Client: The target is acylphosphatase from Candidatus Roizmanbacteria: MLTRAHLYVIGDVIKVGFRAWARIQIHAYNLTGWIRNVYHKPEIFGPHGGVEMVLQGKEQDIQGAIEAIRQGSPFSRIDDIEIKHEDPTETFQEFTVLKSESFNHRG

The starting nanobody, numbered sequentially along its chain, is: EVQLVESGGGLVQAGGSLRLSCAASGSTVSTNFVGWYRQAPGKQRVVVASIIDGDKIAYSNSVKGRFTISRDNAKNTVYLQMNSLKPEDTAVYYCWLLDGNMDLYWGQGTQVTVSS

The predicted pose of the binder on its target:
């Protein structure tokens, strides 16, 4: 059964190494979705930004991936993860890295 | 086309050692993130070793102190030296490469079987 989790990862996690590490962890759990840096929501992430991601797949795999993400990469610091469970209204073909929200949001 | 070919697996008694090799073509091991994961039958994949962000190396807790990842940039090859092998290390081992576009590649895998 397809399920969806929306994660907001707070801490020293903007660096490319964190997203690469997360990409490898998510692949191990057969999930789809996306990950991106977010620079402009200080009420969620604080003044230095954080990482937003969406995971879709089996609930068991999402739970395993979240546990792996909580441990963090050896080179990042996770202070908190906010998790929102959502209804899956779309499907993804893979897990992709999206553009960062701040500098490339101009239309 | 990026291709990764693992070799060096086999049957070994507990306490023994094996060295896995991963020959890469179509991309370079020196400039990309590389590593190994394993999967035992009916189990989730586990990332066991990584070289990221230049030469920063990370291991899973289950293999720390026993396994060593390395690379030979001239041969475009990644290695996993596995010492003090245990039956729970029995799995298919895959090397992986993550390039600058965040595209992930892996090979066909090599079987490691550790008997007690």
């Amino acid at each position: 059964m397809l399920t969806r989790a929306h994660l907001y990862v707070i801490g020293d996690v903007i660096k490319v190494g964190f997203r690469a590490w997360a990409r490898i962890q998510i692949h191990a759990y057969n999930l789809t979705g996306w990950i991106r840096n977010v620079y402009h929501k200080p009420e969620i992430f604080g003044p230095h930004g954080g990482v937003e991601m969406v995971l879709q797949g089996k609930e068991q795999d999402i739970q395993g991936a979240i546990e792996a993400i909580r441990q963090g990469s050896p080179f990042s610091r996770i202070d908190d993860i906010e998790i929102k469970h959502e209804d899956p209204t779309e499907t993804f073909q893979e897990f992709t890295v999206l553009k960062s929200e701040s500098f490339n949001h101009r239309g | 086309e990026v291709q990764l070919v693992e070799s060096g697996g086999g049957l070994v008694q507990a306490g023994g050692s094996l060295r896995l090799s991963c020959a890469a073509s179509g991309s370079t091991v020196s400039t990309n993130f590389v590593g190994w994961y394993r999967q035992a039958p009916g189990k989730q994949r586990v990332v066991v070793a990584s070289i990221i962000d230049g030469d920063k190396i990370a291991y899973s807790n289950s293999v720390k102190g026993r396994f060593t990842i390395s690379r030979d940039n001239a041969k475009n090859t990644v290695y996993l030296q596995m010492n003090s092998l245990k039956p729970e290390d029995t799995a298919v081992y895959y090397c992986w490469l993550l390039d600058g576009n965040m595209d992930l590649y892996w090979g066909q895998g090599t079987q490691v079987t550790v008997s007690s």

Consultant: All the structures and outcomes here are model predictions, and none has been tested experimentally.

Client: Can you tell me whether the binder mutation L104→Y improves predicted affinity?

Consultant: No, predicted affinity drops. L104, in CDR3, rests against the target's H27, and with tyrosine the complex cannot be modelled reliably. The larger, polar-tipped ring may fit poorly beside that histidine. The parent sequence keeps leucine.

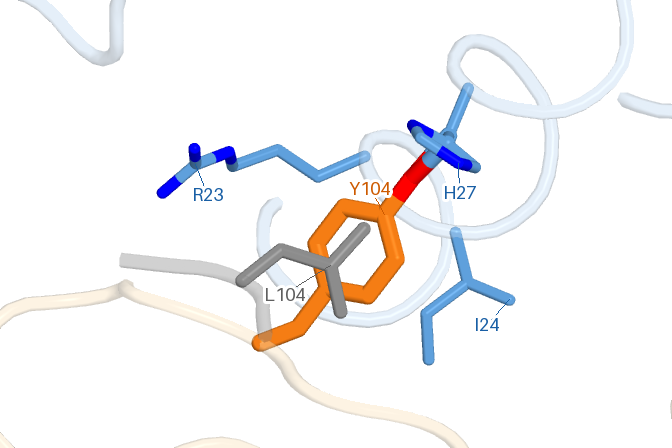
L104→Y near the target's R23, I24 and H27, with the old side chain gray, the new one orange and target residues blue. The close-ups each come from a single predicted structure, whose polar contacts are dashed; the text goes by what most predictions agree on, which may be fewer bonds.

Client: Comment on whether L98→I favours or disfavours binding in the model.

Consultant: It strongly favours predicted binding and joins the parent sequence. In CDR3, leucine touches the target's A20, while isoleucine reaches R23 too. Branching nearer the backbone probably suits this helical surface. Elsewhere, the binder's Y37 gains a hydrogen bond to the target's H27 as R45 loses one, and the binder's I52 and L104 pick up the target's W21 and I24 respectively.

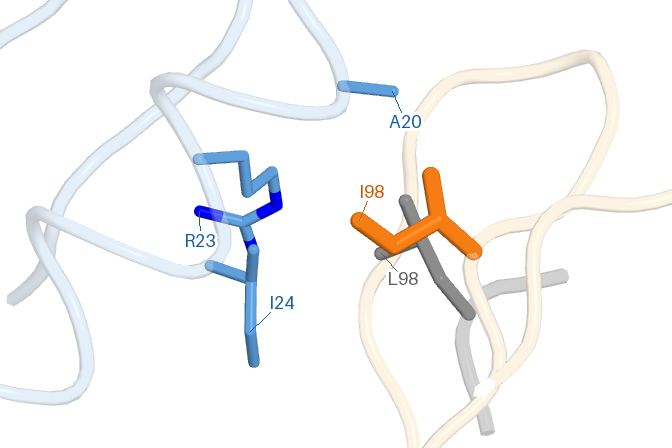
L98→I with the target's A20, R23 and I24.

Client: Is F33→M expected to make the binder stick better?

Consultant: No, it makes predicted binding worse and is set aside. F33, in CDR1, covers the target's G17 and A20. Methionine holds only A20, and the binder's I98 loses the target's R23. In these surroundings, a flat ring seems to cover those small residues better.

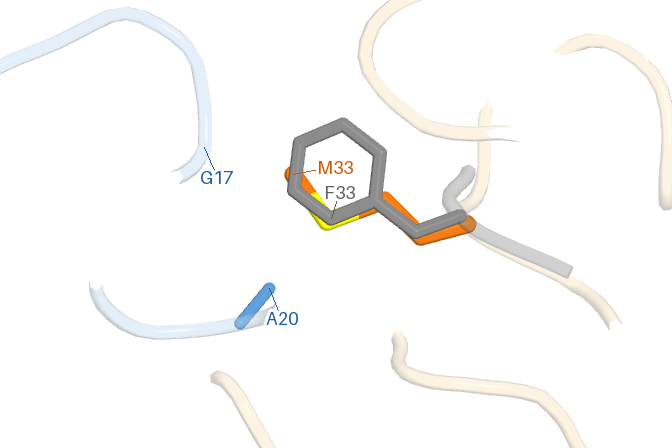
F33→M with the target's G17 and A20.

Client: Do S50→I, K56→I and W96→I together improve predicted affinity?

Consultant: No, predicted affinity drops sharply, and no dependable complex emerges. In the parent sequence, CDR2's S50 grazes the target's W21 and K56 lies against F75, while CDR3's W96 covers the target's I24. Losing the broad tryptophan ring could hurt, but this step cannot separate the three mutations.

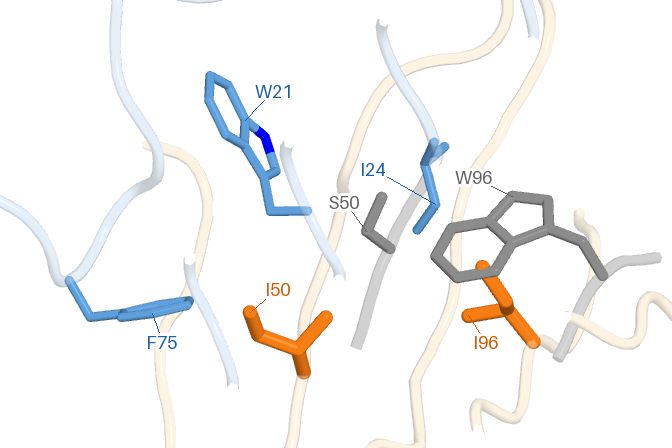
W96→I and S50→I with the target's W21, I24 and F75.

Client: Comment on whether W96→D favours or disfavours modelled binding.

Consultant: It strongly disfavours predicted binding, leaving the binder's placement uncertain. Aspartate replaces a large ring with a small charged group facing the target's hydrophobic I24, probably sacrificing packing and burying a charge. W96 stays.

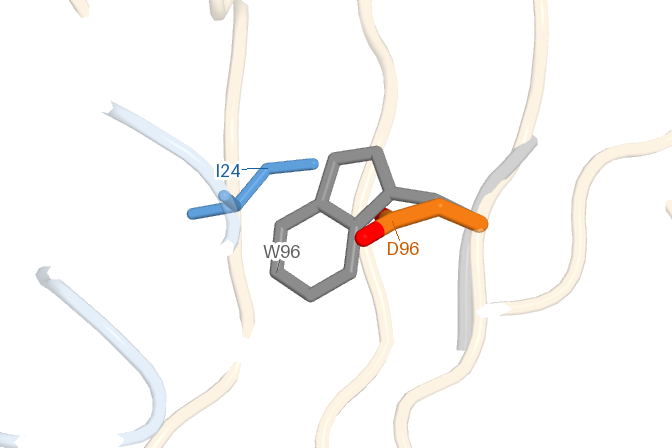
W96→D, overlaid on the parent's pose, with the target's I24.

Client: Does I98→V make the binder stick better in the prediction?

Consultant: No, it makes modelled binding worse. Valine keeps the target's A20 but misses R23, and the binder's I52 loses the target's W21. Valine branches like isoleucine but is a carbon shorter, so reach appears to matter as well as shape. I98 stays.

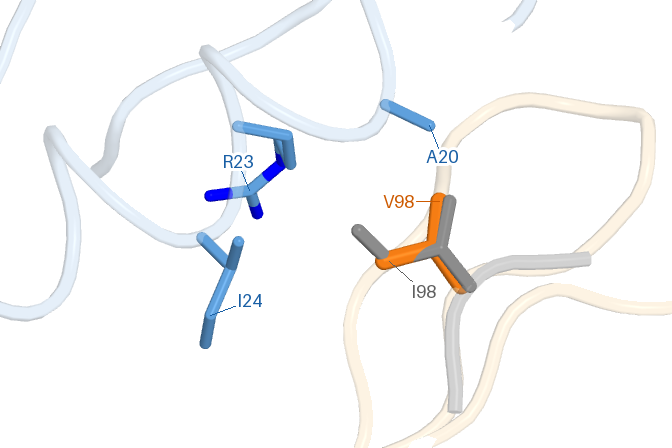
I98→V with the target's A20, R23 and I24.

Client: Can you tell me whether D53→P improves computed affinity?

Consultant: No, computed affinity drops, so aspartate remains. D53, in CDR2, only brushes the target's V16, and proline makes no lasting contact. So small a change in contact explains little, though proline may constrain the loop awkwardly.

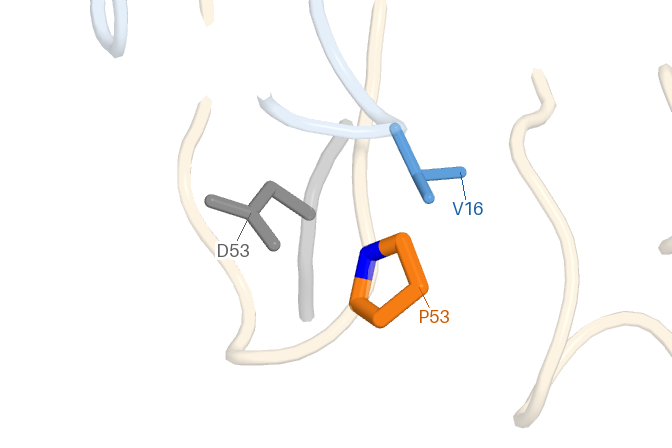
D53→P with the target's V16.

Client: Comment on whether S50→T, I52→D and A58→F together favour or disfavour predicted binding.

Consultant: They favour predicted binding, and all three CDR2 mutations enter the parent sequence. S50 and I52 lie by the target's W21, the serine only just in contact, whereas T50 and D52 both meet its F75. A58 reaches only the target's P74, while F58 adds W21 and G72. An aromatic ring plausibly fills the space between helix and loop, but no single mutation can take the credit.

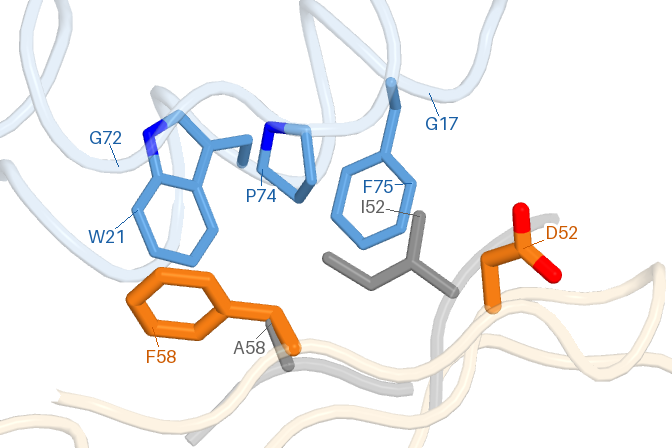
A58→F and I52→D with the target's G17, W21, G72, P74 and F75.

Client: Are F33→Y, F58→A and I98→P together expected to make the binder stick better?

Consultant: No, they make predicted binding much worse and are discarded, with no trustworthy arrangement to inspect. In the parent sequence, F33 covers the target's V16, G17 and A20; F58 its W21, G72 and P74; and I98 its A20 and R23. An added hydroxyl, a lost ring and a constrained backbone could each contribute.

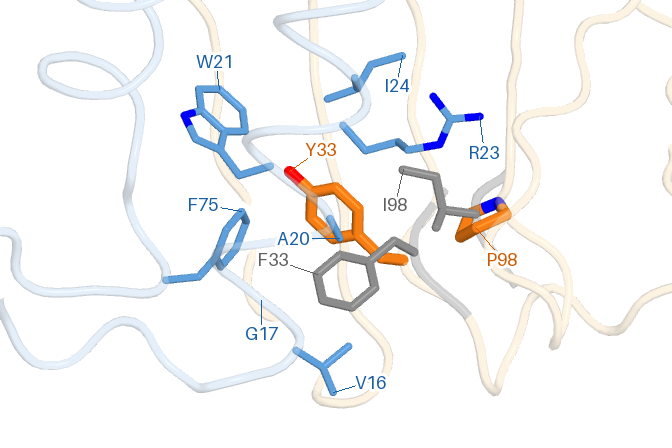
F33→Y and I98→P, overlaid on the parent's pose, with the target's V16, G17, A20, W21, R23, I24 and F75.

Client: Does combining F33→V, F58→L and I98→L improve predicted affinity?

Consultant: No, predicted affinity falls steeply, and the model cannot settle on a complex. The same three sites stay hydrophobic, but two rings disappear and position 98 reverts to the leucine that fared worse earlier. Hydrophobicity without the matching shape seems insufficient. None is kept.

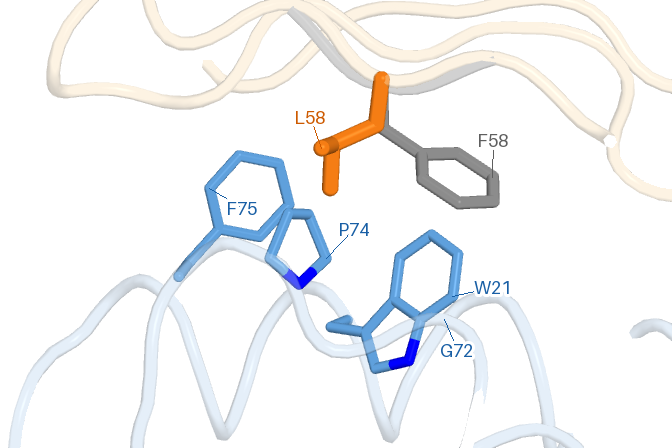
F58→L, overlaid on the parent's pose, with the target's W21, G72, P74 and F75.

Client: Comment on whether F33→Y, D52→Y and I98→V together favour or disfavour modelled binding.

Consultant: They strongly disfavour predicted binding and yield no credible docking, so the parent sequence stands. Tyrosines might crowd the target's G17 and A20, where F33 sits, and its F75, where D52 sits. Valine at 98 is already unfavourable alone, but each mutation's share here is unknown.

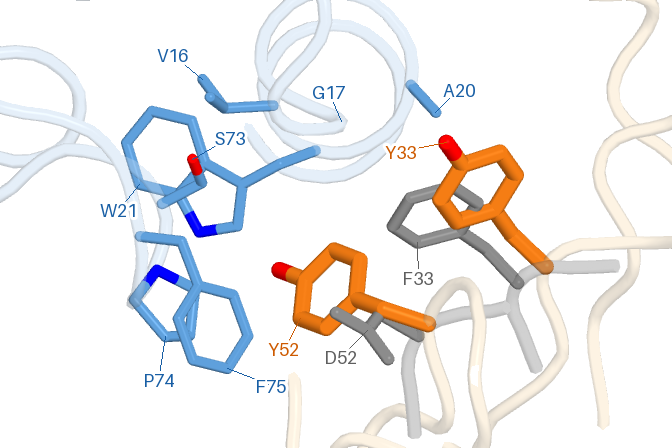
F33→Y and D52→Y with the target's V16, G17, A20, W21, P74 and F75.

Client: Does F33→M make the current binder stick better in the model?

Consultant: Yes, it improves predicted binding and is carried forward. Methionine gives up the target's V16, keeps G17 and A20, and adds F75. The binder's V47, F58 and I98 also gain the target's Q25, F75 and I24 respectively. This mutation is unfavourable before the three CDR2 changes, so they probably create a setting in which its flexible chain can reach F75.

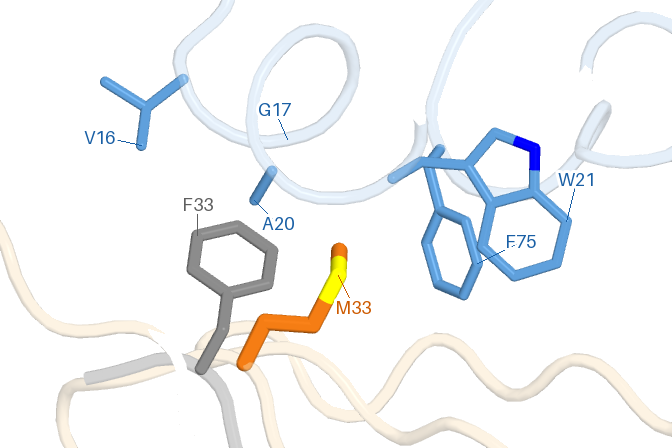
F33→M with the target's V16, G17, A20, W21 and F75.

Client: Can you tell me whether D55→G improves predicted affinity?

Consultant: No, predicted affinity drops sharply, so D55 stays. Neither residue at this CDR2 position makes steady contact with the target. Yet the binder's Q44 loses its hydrogen bond to the target's A28 backbone, and V47 and T50 lose the target's Q25 and F75. Glycine may loosen the loop and shift the whole binder.

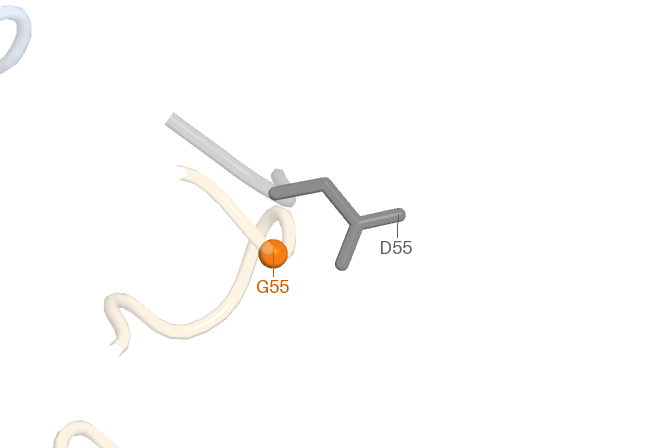
D55→G, with no target residue near enough to show.

Client: Comment on whether F58→W favours or disfavours computed binding.

Consultant: It disfavours computed binding, and F58 remains. In this comparison phenylalanine touches the target's W21, Q71 and F75, while tryptophan trades Q71 for G72 and P74. The contacts do not explain the decline, though the bulkier ring may sit less comfortably.

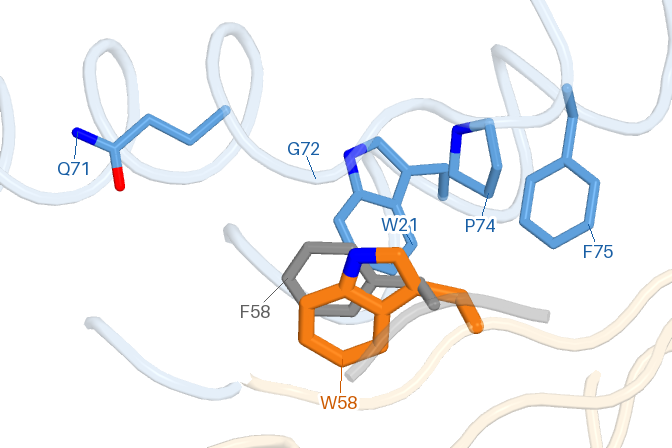
F58→W with the target's W21, Q71, G72, P74 and F75.

Client: Is I98→P expected to make the binder stick better?

Consultant: No, it makes predicted binding much worse, with no reliable pose. Isoleucine here spans the target's A20, R23 and I24. Proline has less reach and lacks a backbone NH, so it may both lose packing and distort CDR3. Isoleucine is retained.

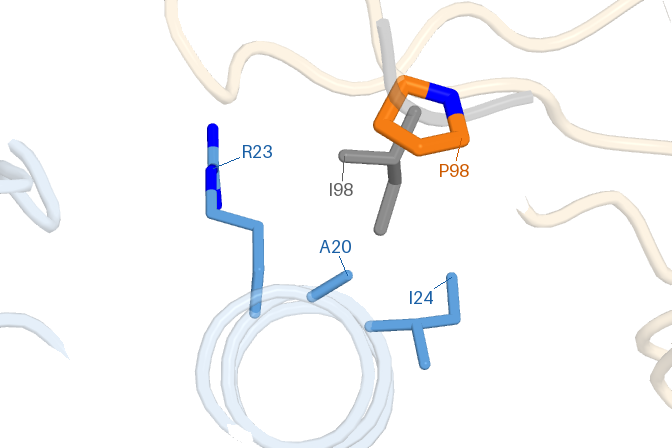
I98→P, overlaid on the parent's pose, with the target's A20, R23 and I24.

Client: Can you tell me whether K56→Y improves modelled affinity?

Consultant: No, modelled affinity drops steeply, and the binder's position becomes uncertain. K56 lies along the target's P74 and F75. Lysine's flexible chain can pack while leaving its charge in water, which a rigid ring may be unable to mimic here. Lysine stays.

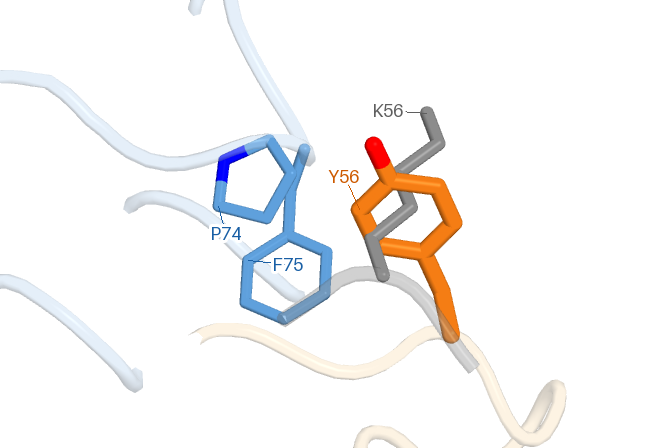
K56→Y with the target's P74 and F75.

Client: Comment on whether N32→I favours or disfavours predicted binding.

Consultant: It favours predicted binding and joins the parent sequence. N32, in CDR1, has no lasting contact, whereas isoleucine meets the target's V16. That hydrophobic pairing probably extends the interface, although the binder's I98 loses the target's I24.

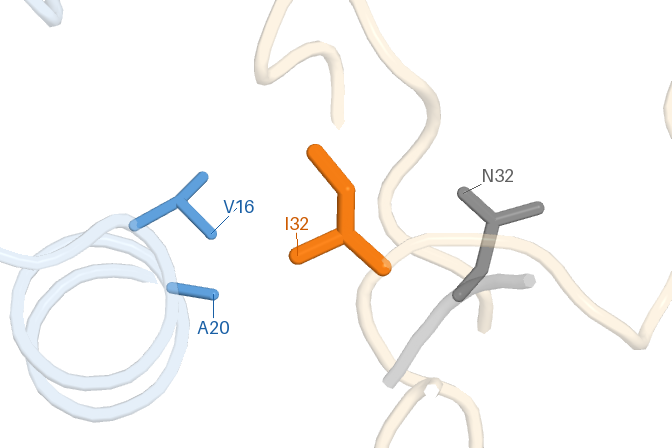
N32→I with the target's V16 and A20.

Client: Which design is best overall?

Consultant: The one carrying N32→I, F33→M, S50→T, I52→D, A58→F and L98→I. It is confidently modelled and predicted to bind far better than the start: EVQLVESGGGLVQAGGSLRLSCAASGSTVSTIMVGWYRQAPGKQRVVVATIDDGDKIFYSNSVKGRFTISRDNAKNTVYLQMNSLKPEDTAVYYCWLIDGNMDLYWGQGTQVTVSS

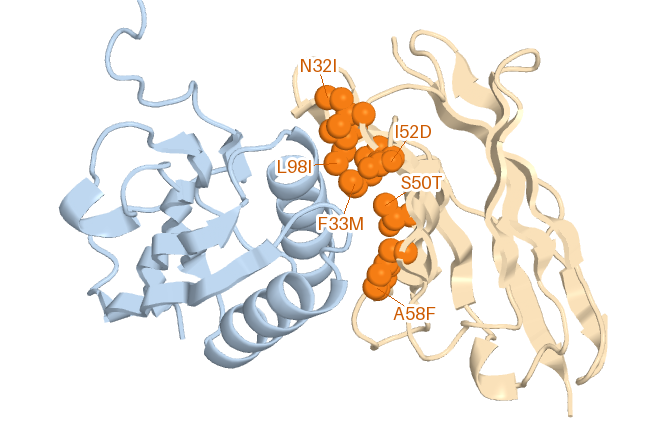
The whole final complex, with the target pale blue, the binder pale orange and side chains that differ from the start as orange spheres.

Client: What does this target want from a binder?

Consultant: The predictions favour closely fitted hydrophobic side chains along the target's helix. That means isoleucine at binder position 32 against V16, isoleucine at 98 against A20 and R23, tryptophan at 96 over I24, and leucine at 104 against I24 and H27.

Around the target's W21, P74 and F75, they favour phenylalanine at 58, alongside T50, D52 and the flexible K56. Methionine at 33 bridges the target's helix and F75, but is preferred only with the altered CDR2.

The binder's framework residues Y37, Q44 and R45 supply hydrogen bonds to the target's H27, A28 and N30, while its M102 packs around the target's R19 and V97 and bonds through its backbone to R23. Those positions go unvaried, so their preferences are unknown.

The predictions argue against bulkier rings at 56, 58 and 104, aspartate at 96, and leucine, valine or proline at 98. They also disfavour proline at 53 and glycine at 55, where loop shape may matter more than direct contact.